# Shaping a minibinder against phosphoribosylglycinamide formyltransferase

The target, phosphoribosylglycinamide formyltransferase from Gammaproteobacteria: MVLAGYMRILSSEFVRHYLGRMINIHPSLLPKYPGLNTYQRAIHAGDEEHGTSVHFVTEQLDGGPVILQAKVPIFEDDTVEELTARVQDQEHRIYPLVVKWFVEERLAMKDGKAYLDGEALGIHGYAAE

The starting design, an 80-residue minibinder: QASENYYAPLPGRNKKGQPVVVMIPFSPEDALESDEEVERMTREELREYMAAGLKASPEARERVIRAAIKVWRAQKAARQ

Here is the predicted structure of the unmutated complex.
């Protein structure tokens, strides 16, 4: 799946070179809904919440350890567009914070787990809201 | 999904000068500046960028953070 962007799919070699030193943000409450169409999948499933996850990148798509999540409600009559906007508002709030932690060396990945200031994070990352 | 974001690697350095990458989601409409430069970056160019990191600084870190915020704003200008 190659679109107009050049880095839609990273090579395994690139990802291995940056293990523990590359982060991404994905619009779901990982490990739920890896991959595409997360908003529509959450609405179709009848979920009451959705959200976004910042995680370390590994060779498994959207499968690296989660650092921080933000949750939003799903309302009964939400469109995909309305839910997307609500999630993206939270992404604007949390991604700069995690990027700051990242460049300040407060984050680490070891043995498939994320750490913040030396403390192992759970499956949903630091201090879920 | 044709409406899904593209992702671009934004290379940078942490406070110890080690190379790091922040993945920046954007839509095709948000590709108004510098994306050609990032799109052309090969592995060799990225390695050279990392090796030149003698100037890794608080300012470089701020540039990475501001670039991330700018991409977010461009994707969803109506939000803020």

The site includes a target strand (Met22 to His26), a neighboring helix bearing Phe14 and Tyr18, and a helical stretch from Glu91 to Glu104. The binder has two strands and three helices, and its second strand pairs with the target's backbone at Arg21 and Ile23.

Every structure and every effect on binding described here is computed, not measured. Each mutant is made from the best design so far, the incumbent, and compared with it.

## The binder's first strand and second helix

What do p.Asn14His, in the first strand, and p.Val38Ala, in the second helix, do together?

Result: The mutant ranks worse, and the starting design stays. Binder Asn14 lies against target Val103 and hydrogen-bonds to Glu105, while Val38 has no steady target contact. The mutant cannot be placed reliably on the target. Losing the hydrogen bond may contribute, but neither replacement is tested alone.

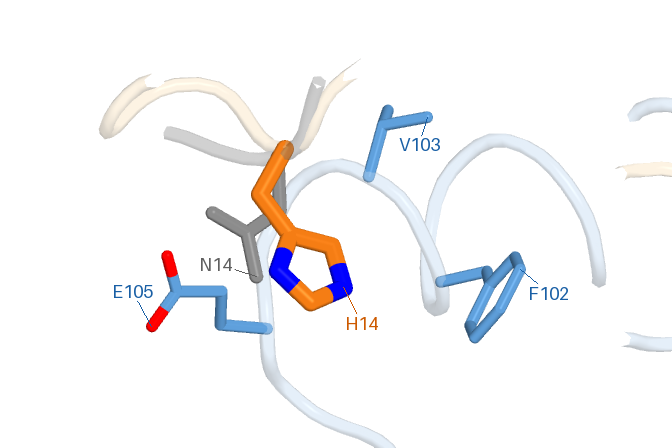
The p.Asn14His replacement beside target Phe102, Val103 and Glu105, with the old side chain gray, the new one orange and target residues blue. In every panel, a dashed line is a polar contact in that particular model; the description keeps to bonds found in a majority of the models.

How does p.Leu46Asp, in the second helix, fare?

Result: It ranks far better and becomes the incumbent. Neither side chain steadily touches the target, but the binder shifts. Its Tyr49 now meets target Tyr95 and Val99, and its Glu48 meets Pro96, while its Pro9 leaves Met7 and its Lys15 leaves Glu105. The benefit is probably indirect, through how this helix sits.

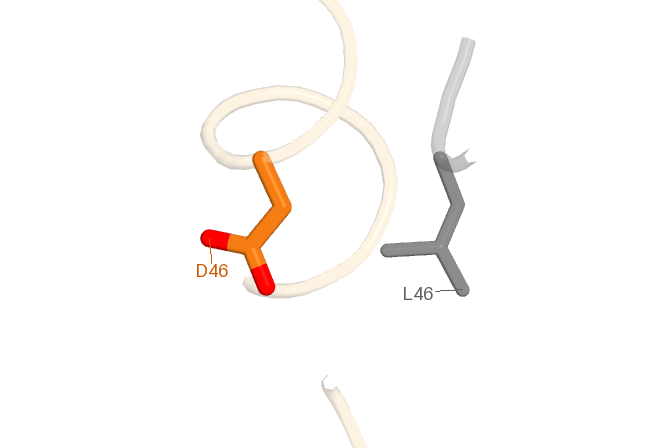
The p.Leu46Asp replacement, with the old binder overlaid on the new pose and no target residue near enough to draw.

What comes of pairing p.Asn5Arg, in a loop, with p.Pro11Phe, in the first strand?

Result: The pair is computed to be favorable, and both are carried forward. Neither original residue has a steady target contact. Arg5 forms a salt bridge with target Glu91, hydrogen-bonds to the Ile25 backbone and rests on Pro27. Phe11 joins the aromatic rings of target Phe14 and Tyr18. Both suit their surroundings, but this mutant cannot divide the credit.

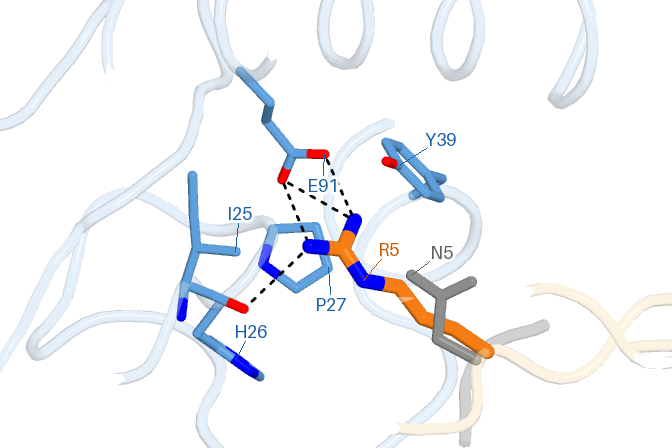
The p.Asn5Arg replacement among target Ile25, His26, Pro27, Tyr39 and Glu91.

## The paired strand and its surroundings

What is the effect of p.Val20Leu, in the second strand?

Result: This mutant ranks far worse. Leucine keeps valine's contacts with target Arg21 and Phe102 and adds Val103, but binder Val22 loses Phe102. The longer side chain may crowd its neighbor, and valine's branching close to the backbone generally suits a strand better.

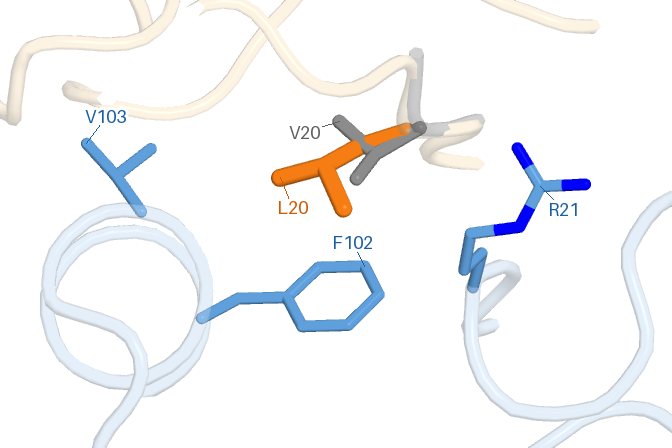
The p.Val20Leu replacement near target Arg21, Phe102 and Val103.

What happens with p.Ala67Phe, in the third helix?

Result: It is computed to be strongly unfavorable. Alanine has no steady target contact, whereas phenylalanine reaches target Tyr6. The binder moves, and its Tyr49 comes off target Pro96. The bulky ring seems to gain its contact at the expense of the wider fit.

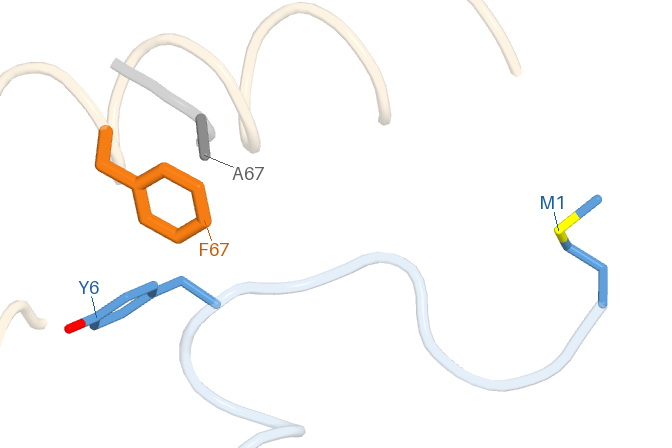
The p.Ala67Phe replacement near target Met1 and Tyr6.

Where does p.Lys15Asn, in the loop between the strands, leave the design?

Result: The ranking is about the same, so Lys15 stays. Both residues make a backbone hydrogen bond with target Val103. Packing moves from target Glu104 to Val103, and binder Lys16 gains a backbone hydrogen bond to Glu105. The backbone may matter more here than the charge.

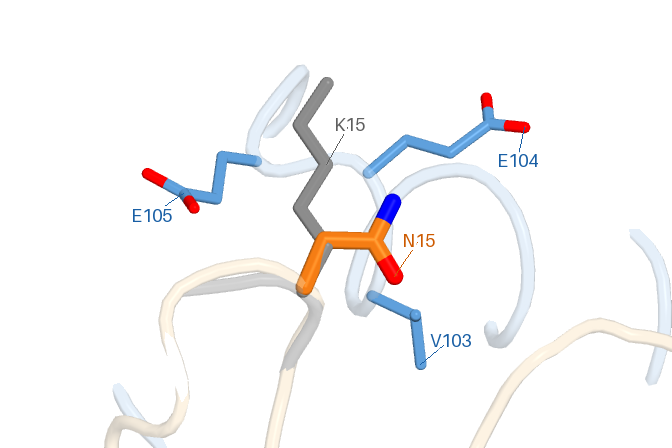
The p.Lys15Asn replacement beside target Val103, Glu104 and Glu105.

What does p.Val22Ala do in the second strand?

Result: The design ranks far worse. Valine nestles among target Ile23, Tyr95, Val99 and Phe102, while alanine reaches only Ile23. A lone methyl group probably leaves this hydrophobic hollow underfilled.

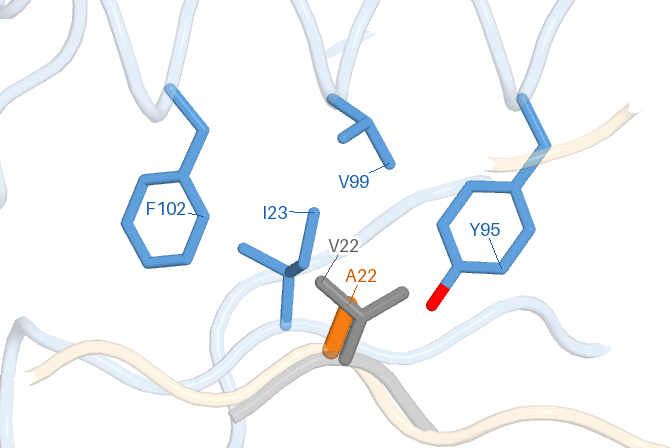
The p.Val22Ala replacement amid target Ile23, Tyr95, Val99 and Phe102.

## The flanking loops and strand contacts

What follows from p.Arg5Asn, which restores the starting residue?

Result: The reversal is computed to be strongly unfavorable. The links to target Glu91, Ile25 and Pro27 vanish, and asparagine only grazes Gln88. The pose shifts, separating binder Tyr49 from target Pro96. Because Phe11 is retained, this isolates the value of Arg5, which probably lies in its reach and positive charge.

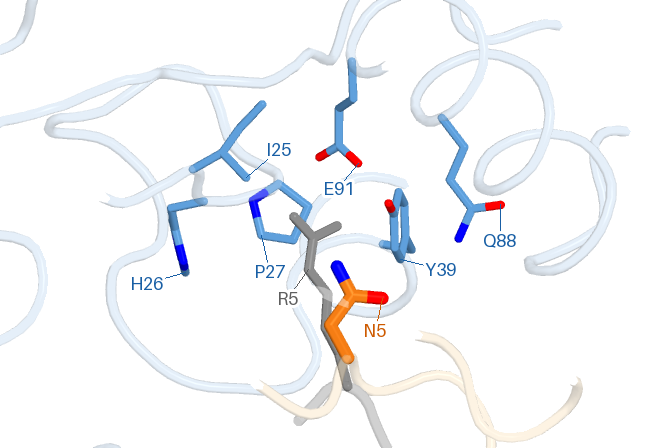
The p.Arg5Asn replacement near target Ile25, Pro27, Gln88 and Glu91.

How does p.Leu54His, in the loop after the second helix, compare?

Result: It ranks far worse than the incumbent. Leucine rests on target Val103, whereas histidine lies against Tyr18 in an altered pose. Binder Tyr49 loses target Tyr95, Pro96 and Val99. A nonpolar residue here may help hold the second helix on the target.

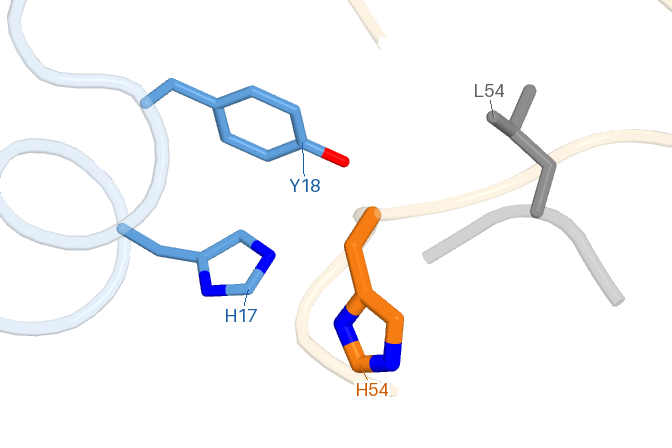
The p.Leu54His replacement near target His17 and Tyr18, with the old binder overlaid on the new pose.

What about p.Pro19Glu, in the second strand?

Result: The effect is computed to be roughly neutral, and Pro19 remains. Glutamate keeps the backbone hydrogen bond to target Arg21, and also touches and hydrogen-bonds to Tyr18. The new bond may gain little because water competes for the same polar groups.

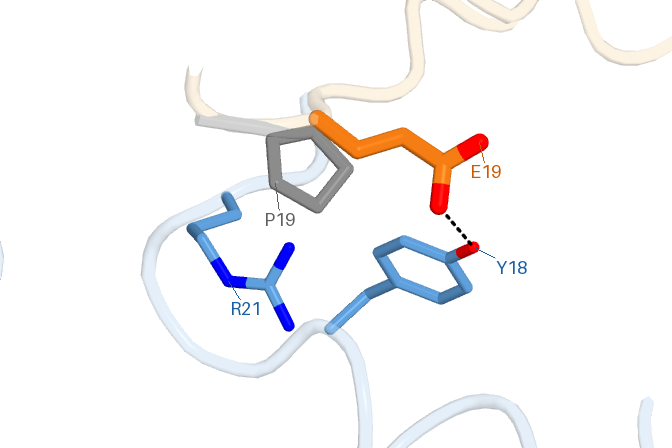
The p.Pro19Glu replacement beside target Tyr18 and Arg21.

How do p.Tyr6Phe and p.Met23Lys, one in each strand, fare together?

Result: Together they rank far worse, and no dependable pose emerges. In the incumbent, Tyr6 only brushes target Gly5, while Met23 lies along Met22, Ile23 and Asn24 and makes backbone hydrogen bonds with Ile23 and Tyr95. A charge in this largely nonpolar setting is a plausible cause, but the replacements are not separated.

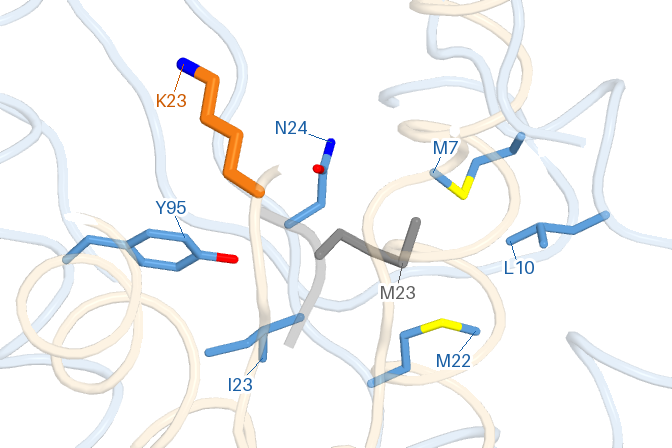
The p.Met23Lys replacement, overlaid on the earlier pose, near target Met7, Leu10, Met22, Ile23, Asn24 and Tyr95.

What does p.Phe11Tyr do in the first strand?

Result: The ranking hardly moves, and Phe11 is kept. Either ring sits against target Phe14 and Tyr18, so the added hydroxyl appears tolerated but offers no advantage.

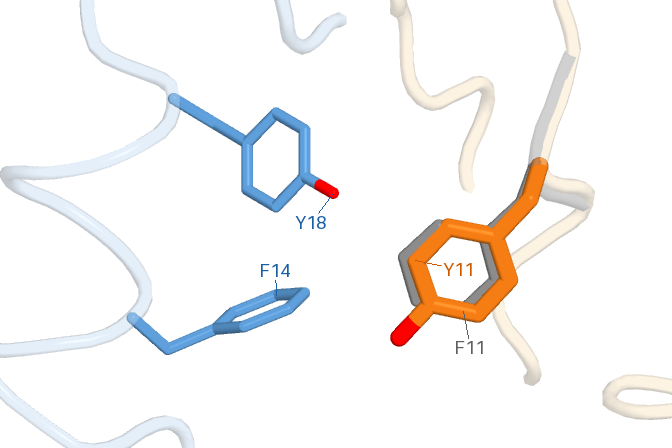
The p.Phe11Tyr replacement against target Phe14 and Tyr18.

## The binder's helices and nearby positions

What comes of p.Asp30Leu, in the first helix?

Result: The mutant ranks better and takes over as the incumbent. Neither residue has a steady target contact, so the contacts do not explain the gain. Leucine's preference for helices may help the binder's own fold.

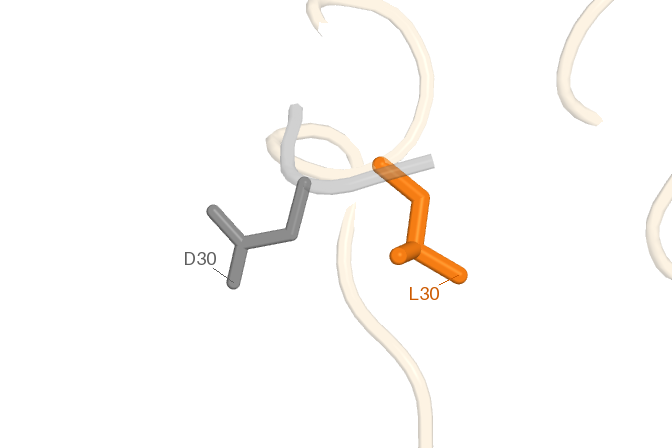
The p.Asp30Leu replacement, with no target residue near enough to draw.

What is the joint effect of p.Gln18Arg, in the second strand, and p.Lys55Leu, in a loop?

Result: The combination is computed to be strongly unfavorable. Arg18 turns a glancing contact with target Glu105 into a salt bridge, while position 55 has no steady contact either way. Binder Glu48, Leu54 and Val71 also pick up target Pro96, Val99 and Tyr6, respectively. These gains leave the decline unexplained, and neither replacement can be singled out.

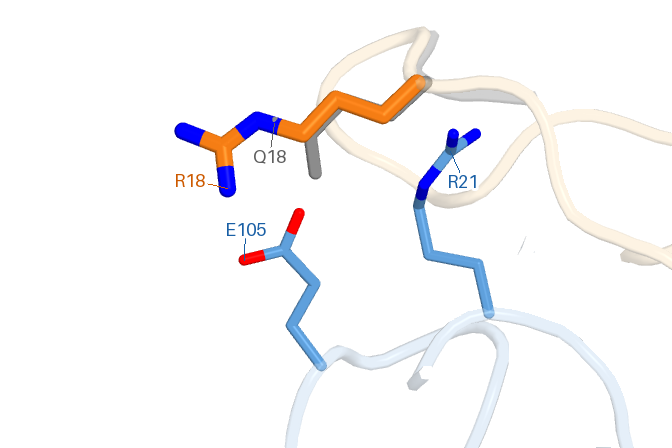
The p.Gln18Arg replacement near target Arg21 and Glu105.

How does p.Tyr49Leu, in the second helix, perform?

Result: It ranks far worse. Tyrosine covers target Tyr95, Pro96 and Val99, but leucine keeps only the latter two. Being hydrophobic is apparently not enough, and the aromatic side chain's reach to Tyr95 probably matters.

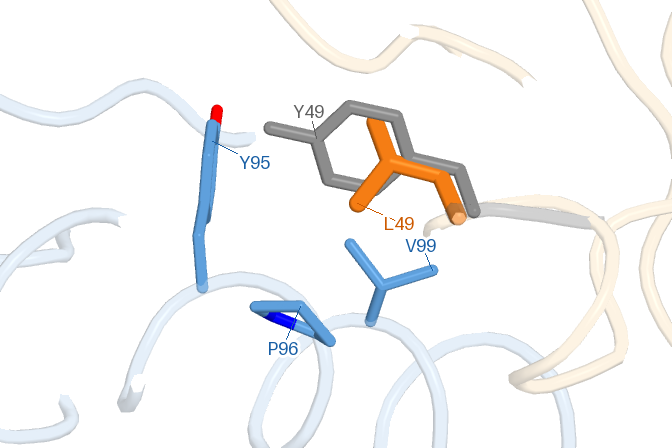
The p.Tyr49Leu replacement against target Tyr95, Pro96 and Val99.

What happens with p.Gln75Asn, in the third helix?

Result: The replacement is computed to be unfavorable. Neither amide steadily touches the target, so the interface offers no explanation. Asparagine's poorer fit to helices is one possibility.

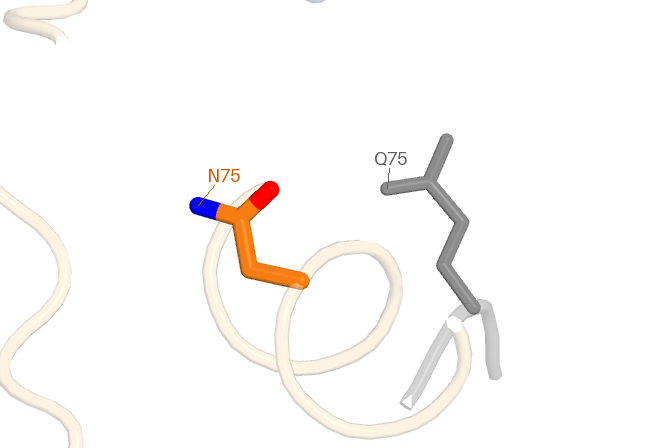
The p.Gln75Asn replacement, with the old binder overlaid on the new pose and no target residue near enough to draw.

What do p.Pro19Ala, in the second strand, and p.Tyr49Val, in the second helix, do together?

Result: This mutant ranks far worse. Position 19 loses its light touch on target Tyr18 and Arg21, and position 49 loses Tyr95, Pro96 and Val99. The binder shifts, breaking the hydrogen bond from its Arg5 to target Ile25. The leucine mutant makes the loss of Tyr49 a likely cause, though Ala19 may contribute.

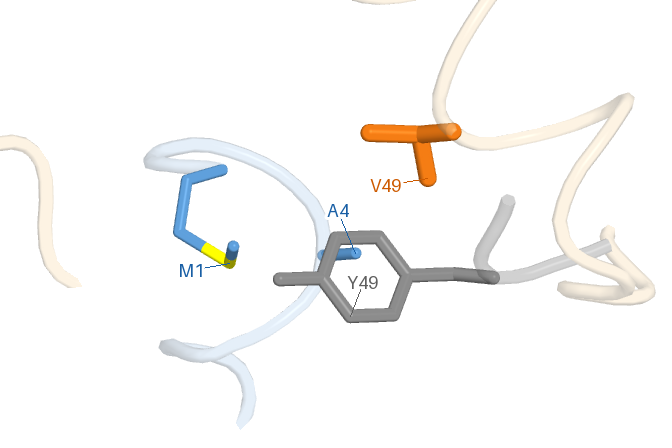
The p.Tyr49Val replacement near target Met1 and Ala4, with the old binder overlaid on the new pose.

## The whole interface

The best design carries p.Asn5Arg, p.Pro11Phe, p.Asp30Leu and p.Leu46Asp. It ranks far better than the start, and its interface is predicted with confidence.

Its sequence: QASERYYAPLFGRNKKGQPVVVMIPFSPELALESDEEVERMTREEDREYMAAGLKASPEARERVIRAAIKVWRAQKAARQ

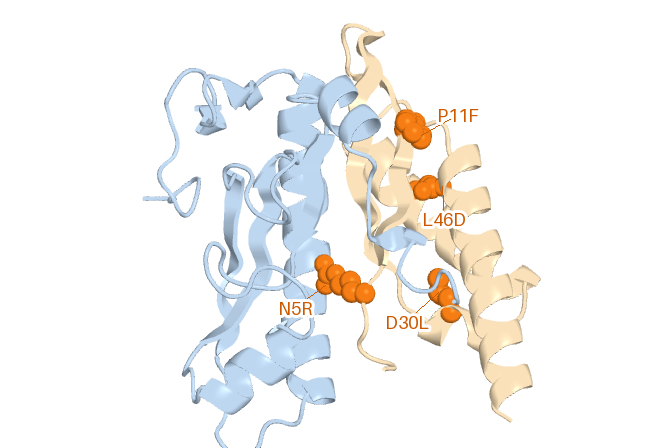
The final complex, with the target pale blue, the binder pale orange and side chains that differ from the start shown as orange spheres.

The predictions favor a binder strand paired with target Arg21 and Ile23, with nonpolar side chains of well-matched size. Binder Val20 sits on Phe102, Val22 fills the hollow of Ile23, Tyr95, Val99 and Phe102, and Met23 lies on Leu10 and Met22. Around that strand, they favor Arg5 reaching target Glu91, Tyr49 covering target Tyr95, Pro96 and Val99, and Leu54 on target Val103. Either phenylalanine or tyrosine at binder position 11 suits target Phe14 and Tyr18. Asp46 and Leu30 are favored without steady target contacts, and positions 15 and 19 tolerate the polar replacements tried singly.

The predictions argue against enlarging binder Val20 or Ala67, shrinking Val22 or Tyr49, and putting histidine at 54 or asparagine at 5 or 75. An added contact is no guarantee of better predicted binding, especially when it displaces an existing one.